The target is a type II toxin-antitoxin system RelE/ParE family toxin from Oscillospiraceae.

Target sequence (residues carry no prefix): MKYNVVFEQLAENDLTDIFEYICNKLHEPETAVRIYRSLKKDILSLETMPFRFALLEEKPYKSMGVRCIAIENYTAFYIPDNNTKTVHILRVLYNRRDWQAIL

Starting antibody Fv (heavy chain H:, light chain L:, each numbered sequentially): VH: QVQLVQSGAEVKKPGASVKVSCKASGYSFTLSIINWVRQATGQGLEWMGGMNINNGYKGYAQKFQGRVTMTTNTAISTAYMELSSLRSEDTAVYYCVRGNLADLLLGGYGGYAPWGQGTLVTVSS VL: QSVLTQPPSASGTPGQRVTISCSGSSSNIGILGMSWYQQLPGTAPKLLIYSSNKRPSGVPDRFSGSKSGTSASLAIGGLQSEDEADYYCAAGDYDNPLVWVFGGGTRLTVL

Structure prediction before any mutation:
């Protein structure tokens, strides 16, 4: 059973920002490409069994249905929709401390 | 184009129940919070309850706890609100209103639109 | 009694600026942002402002919102006769974001 993984605009912006930071600010273009590809690959793995990760415990996120997946030092926040077989990727964030403050 | 179309006006006697429907089109129904709001003639807006269609979580105004039931039929993109034990004070226009769940979470909290056209429920003997 | 308090009425003349206040009674109300709805006579409410100061597409920039603490304000610049309507503030509860509350409404008259 496959879900369609859809990146919301802010999640696309987050991926671009991550790439540009590593590539331009850290001057590591090879690392930027590797991290970008790794993030995309692991996030796309949500096309199967997207409910396997728990809801965030923090209010207000739990009642809103937000789940997350950890990928290296990054976290992707998402909502699966079983009716449309779609997974909506909301944000992709680096700083673990900031992920609870985004929503 | 997102629309919410509600069922037609109803006349009920005290003690009966009413079930109002709200059919969504144009967006994914299950990526939604659906709220129910009523307004008696000449009065303000009164939130009754809301349902996160994505996960089934519900919230109710304390005033309506025990009298309001919210359900869905996702196959036809329709939400329902049933109000039981009707009294004359329940005479009002009942609205459904949608929030896009992703938008609400991405810095758009409180951005509930569109509203249904409203359903007049009249309770009289 | 509403958790969100609005003046019951406001008035202004065409071209002027009018503000409508909304005061919350709890620190949890409105943390996620305040919203404003316009209701013209005989119609469903319309979203004017969300997240305290954001306008949806199609709402003129003469409508603006702000928030300070548990209080919010709607400003209508360049007042027009068609702005005569009821205005409601609304907010959620931070601990239970499915909860939604409205102010009592403000009847705006354009003189």

All structures and changes in binding described here are predicted, not measured.

Problem: If we make H:S28F in CDR-H1, do we lose predicted affinity?

Solution: No, we gain it. H:Ser28 hydrogen-bonds to the target's Asp81, whereas the phenylalanine lies against His88, and H:Leu31 also picks up Ile79. Ring-to-ring packing seems to outweigh the lost hydrogen bond and a few contacts shed elsewhere. This mutant becomes the parent, the design on which further mutations are made and judged.

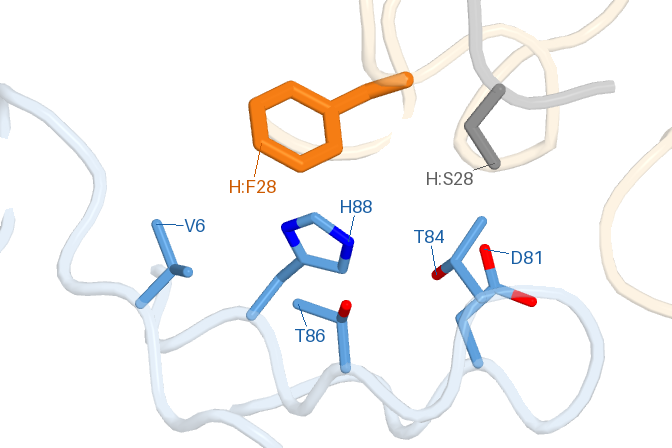
H:S28F near Asp81 and His88, with the old side chain gray, the new one orange and target residues blue. Each close-up shows one of several predicted models, with close polar atoms joined by dashes; the text counts only contacts that most of the models share.

Problem: Is H:T30E, in CDR-H1, likely to make the binder stickier toward the target?

Solution: No, likely far less sticky. H:Thr30 hydrogen-bonds to Asp81 and rests against Asn83, but the mutant cannot be placed reliably on the target. Glutamate removes the hydroxyl and may also repel the acidic Asp81. The parent stays.

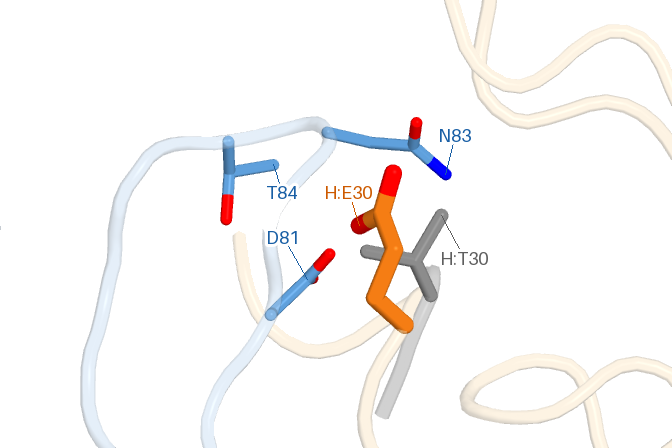
H:T30E beside Asp81, Asn83 and Thr84.

Problem: Which direction does predicted binding move with H:L105Y in CDR-H3 plus L:Y94N in CDR-L3?

Solution: Sharply downward, with no dependable model of the complex. In the parent, H:Leu105 nestles among Tyr61, Phe77, Arg91 and Trp99, while L:Tyr94 covers Pro60. Tyrosine may crowd the first site and asparagine may leave the proline bare, but the effects cannot be separated. Neither mutation is kept.

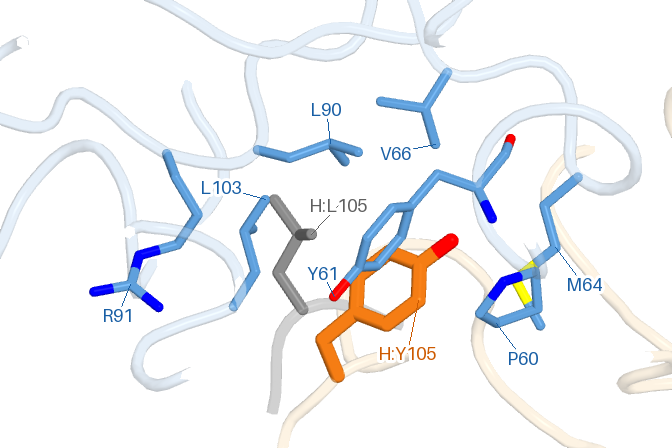
H:L105Y among Tyr61, Met64, Val66 and Arg91.

Problem: If we make L:P97I in CDR-L3, does the computed affinity drop?

Solution: No, it stays about the same. L:Pro97 touches Pro60 and Ser63, whereas isoleucine leans on Met64. H:Asn52 gains backbone partners in that target loop, and H:Leu105 reaches Val66. The exchange appears roughly even, so the parent stays.

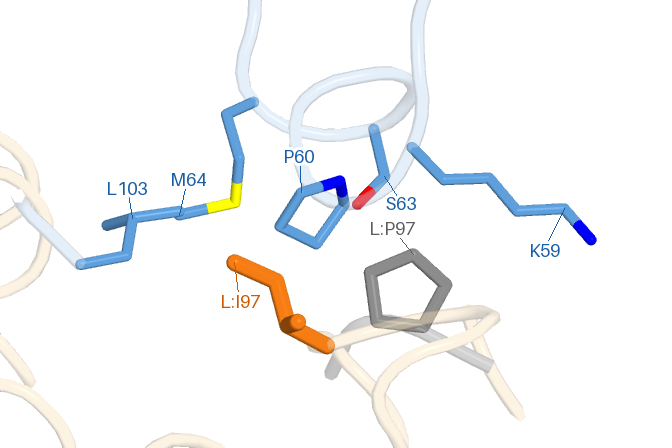
L:P97I beside Pro60, Ser63 and Met64.

Problem: Should we expect H:Y109N, in CDR-H3, to give a stickier binder?

Solution: No, the prediction is much weaker, and the binding position becomes uncertain. H:Tyr109 has no consistent contact with the target in this parent, so contacts do not explain the loss. Its ring may help hold CDR-H3 in shape, and it is retained.

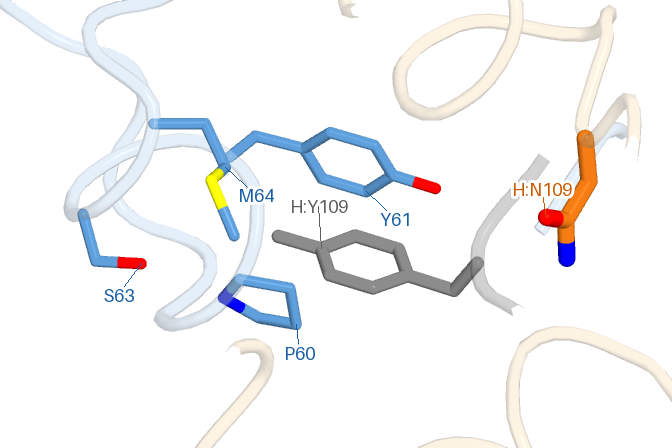
H:Y109N laid onto the parent's pose, near Pro60, Tyr61, Ser63 and Met64.

Problem: Which way does modelled binding go with H:I53D in CDR-H2?

Solution: Steeply downward, with no trustworthy placement. H:Ile53 only grazes Asn83, which explains little. Replacing a hydrophobic side chain with a charge might unsettle the loop that presents H:Asn52, H:Asn54 and H:Asn55 to the target. The mutation is dropped.

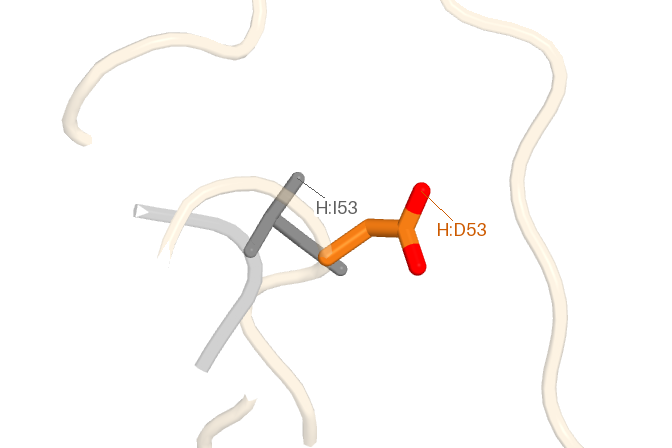
H:I53D, with no target residue near enough to draw.

Problem: If we combine H:L101A and H:L105F in CDR-H3, do we lose predicted affinity?

Solution: Yes, it falls greatly, and the model settles on no convincing complex. H:Leu101 normally covers Met64 and Ile79, which alanine is probably too short to do. Phenylalanine may fit poorly between Tyr61 and Phe77. Both aromatic replacements of H:Leu105 come with another mutation, so neither can be blamed alone. Both leucines stay.

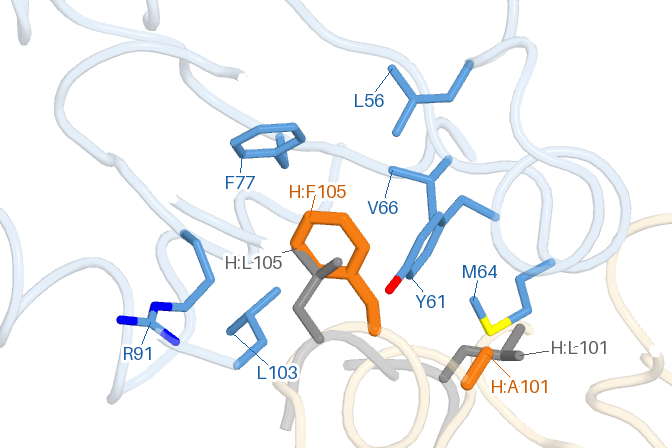
H:L101A and H:L105F near Tyr61, Met64, Val66 and Phe77.

Problem: Is H:T30L, in CDR-H1, likely to make the binder stickier?

Solution: No, likely much less sticky, with no reliable bound structure. Leucine is uncharged, so repulsion cannot be the whole story at this position. Like glutamate, it is larger than threonine and lacks a hydroxyl, which suggests that Asp81 and Asn83 favor a small hydrogen-bond donor. H:Thr30 remains.

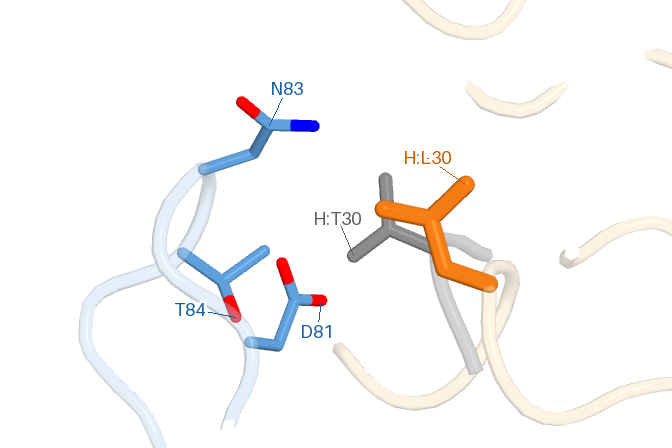
H:T30L beside Asp81, Asn83 and Thr84.

Problem: Where does predicted binding move with H:F28H in CDR-H1 plus L:D95Q in CDR-L3?

Solution: Far downward, and the mutant's placement is unresolved. Histidine offers His88 a smaller, more polar ring than H:Phe28 does, while neutral glutamine cannot reproduce the salt bridge from L:Asp95 to Lys59. Either or both could be responsible, and neither is kept.

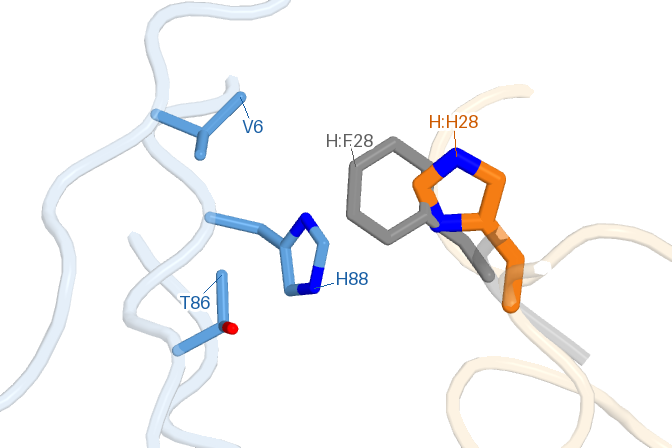
H:F28H near Val6, Thr86 and His88.

Problem: If we make H:L106G in CDR-H3, does modelled affinity suffer?

Solution: No, it improves. H:Leu106 presses against Leu10, whereas glycine only brushes Leu10 and Arg91. Next door, however, the backbone of H:Leu105 now hydrogen-bonds to Arg91. Less bulk and a more flexible backbone may let the loop settle closer to this strand. The mutant becomes the parent.

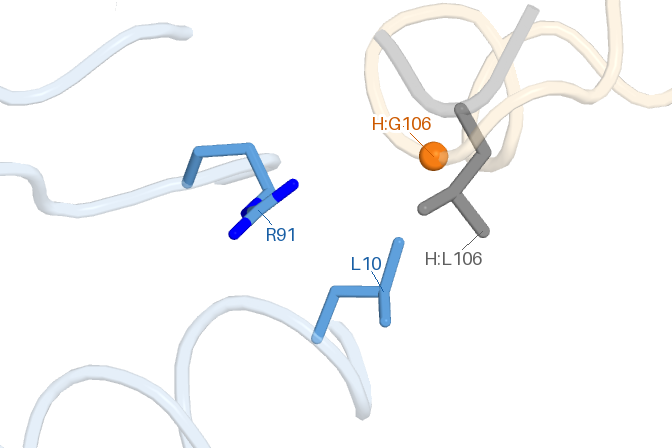
H:L106G beside Leu10 and Arg91.

Problem: Is H:A102I, in CDR-H3, expected to make the binder stickier?

Solution: No, it is predicted to be far less sticky. Isoleucine keeps alanine's contact with Glu8 and adds His88. Despite some gains elsewhere, H:Phe28 loses His88, H:Leu31 loses Ile79 and H:Leu104 loses Tyr61. The branched side chain seems to displace useful neighbors, so H:Ala102 stays.

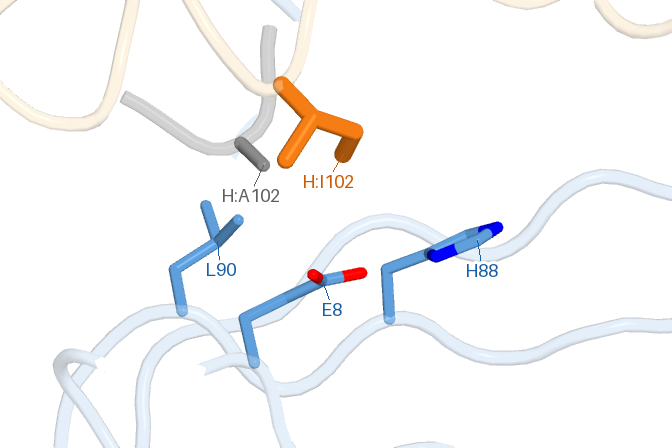
H:A102I near Glu8, His88 and Leu90.

Problem: Which direction does computed binding move with L:P97L in CDR-L3?

Solution: Upward. The proline in this parent meets Lys59, Pro60 and Ser63, while leucine lies across Pro60, Tyr61 and Met64. L:Tyr94 picks up Lys59 and H:Asn52 bonds to the Met64 backbone, although some heavy-chain packing on this loop is lost. Reaching the hydrophobic Tyr61 and Met64 together may be the advantage, since the earlier isoleucine meets only Met64. This mutant is the new parent.

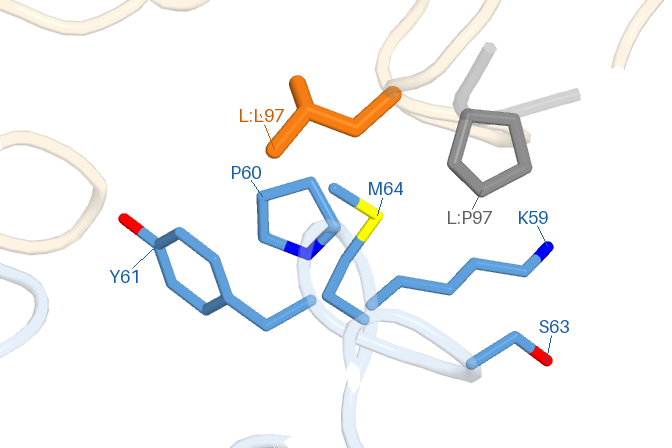
L:P97L beside Lys59, Pro60, Tyr61, Ser63 and Met64.

Problem: If we make H:L31S in CDR-H1 and H:Y57H in CDR-H2, do we lose predicted affinity?

Solution: Yes, by a wide margin. Serine keeps His88 and hydrogen-bonds to Glu8, but gives up leucine's hold on Ile79. Histidine touches Ser63 just as tyrosine does. Other contacts shift, and H:Leu104 leaves Tyr61. Thinner hydrophobic cover is a plausible cause, though neither mutation is tested alone. The parent stays.

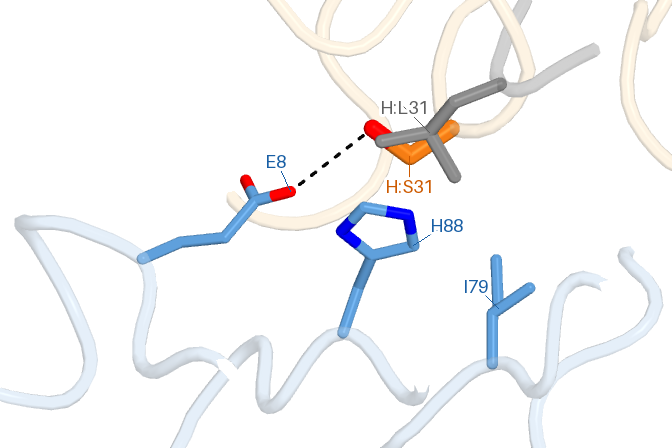
H:L31S near Glu8, Ile79 and His88.

Problem: Is H:I33Y, in CDR-H1, likely to increase stickiness?

Solution: No, the binder is likely less sticky. Tyrosine sits against Met64, which H:Ile33 hardly reaches in this parent. New contacts appear elsewhere, but both H:Leu104 and L:Leu97 lose Tyr61. The larger ring may disturb the fit around this target loop, and it is not kept.

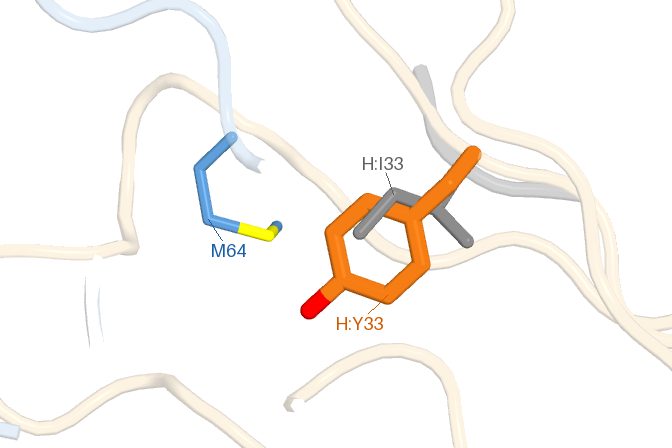
H:I33Y beside Met64.

Problem: Which way does predicted binding move with L:L98F in CDR-L3?

Solution: Strongly downward. Leucine and phenylalanine both contact Met64, so the contacts leave this result unexplained. The rigid ring may simply fit less well, and L:Leu98 is retained.

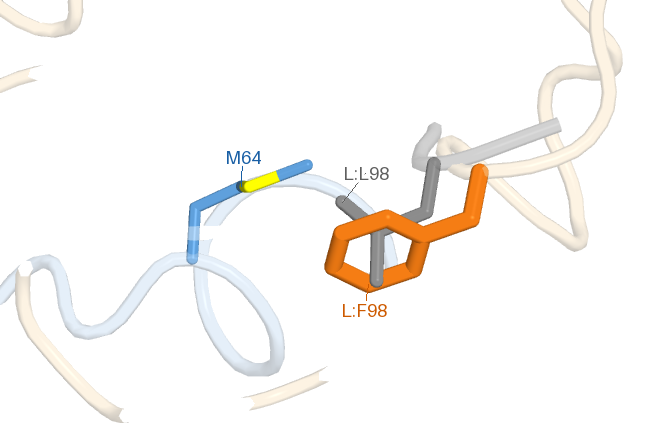
L:L98F beside Met64.

Problem: If we make H:L31F in CDR-H1 and L:L97I in CDR-L3, is computed affinity lost?

Solution: No, it rises. Phenylalanine keeps leucine's contacts with Ile79 and His88 and extends to Glu8 and Leu90. L:Ile97 now holds Pro60, Tyr61 and Met64, and adds a backbone-to-backbone hydrogen bond with Pro60. H:Ile33, H:Asn52 and H:Tyr57 also close in on Met64. Fuller hydrophobic cover probably helps, but the credit belongs to the pair, and both are kept.

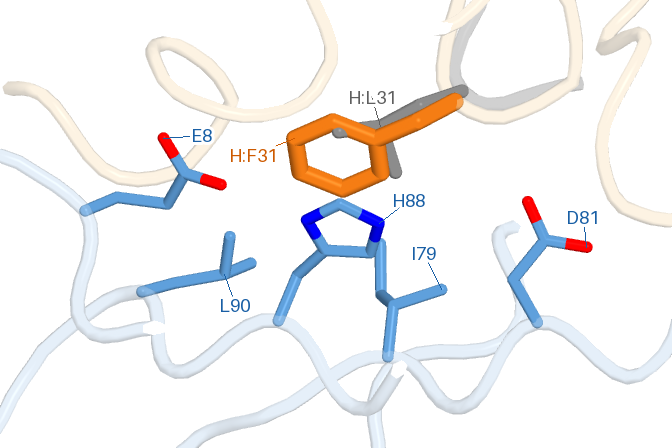
H:L31F among Glu8, Ile79, His88 and Leu90.

The best design overall carries H:S28F, H:L31F, H:L106G and L:P97I. Its interface is modelled with confidence, and it is predicted to bind far better than the starting antibody.

Final sequence: VH: QVQLVQSGAEVKKPGASVKVSCKASGYFFTFSIINWVRQATGQGLEWMGGMNINNGYKGYAQKFQGRVTMTTNTAISTAYMELSSLRSEDTAVYYCVRGNLADLLGGGYGGYAPWGQGTLVTVSS VL: QSVLTQPPSASGTPGQRVTISCSGSSSNIGILGMSWYQQLPGTAPKLLIYSSNKRPSGVPDRFSGSKSGTSASLAIGGLQSEDEADYYCAAGDYDNILVWVFGGGTRLTVL

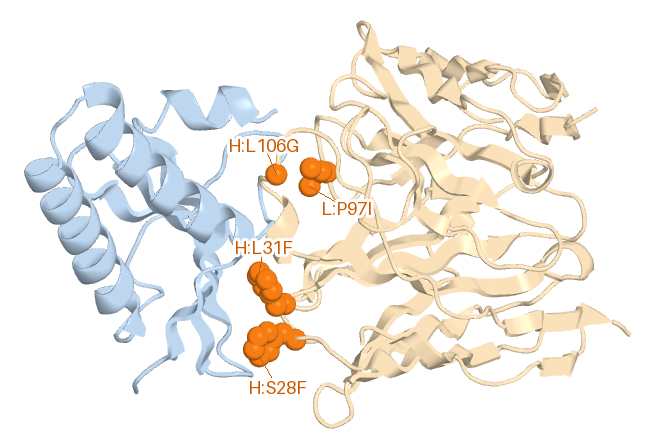
The final complex, with the target pale blue, the binder pale orange and the side chains that differ from the start as orange spheres.

On the target's strands, the predictions favor hydrophobic cover: H:Phe28 on His88, H:Phe31 across Ile79, His88 and Leu90, H:Leu101 on Ile79, and H:Leu105 among Tyr61, Phe77, Leu90 and Arg91. Small residues suit the spaces beside these, with alanine at H:102 and glycine at H:106.

On the loop from Lys59 to Met64, they favor an aliphatic side chain at L:97 that spans Pro60, Tyr61 and Met64, with H:Leu104 also on Tyr61 and L:Tyr94 on Pro60. Polar partners complete the modelled interface: H:Thr30 for Asp81, L:Asp95 for Lys59, and the CDR-H2 asparagines for the backbone of Ser63, Met64 and Pro80.

The predictions argue against larger residues lacking a hydroxyl at H:30, extra bulk at H:102, and aromatic rings at H:33 or L:98. Rings at H:105 are suspect too, though seen only in paired mutations. They also argue against polar replacements for H:Ile53 and H:Tyr109, which appear to matter despite making little direct contact.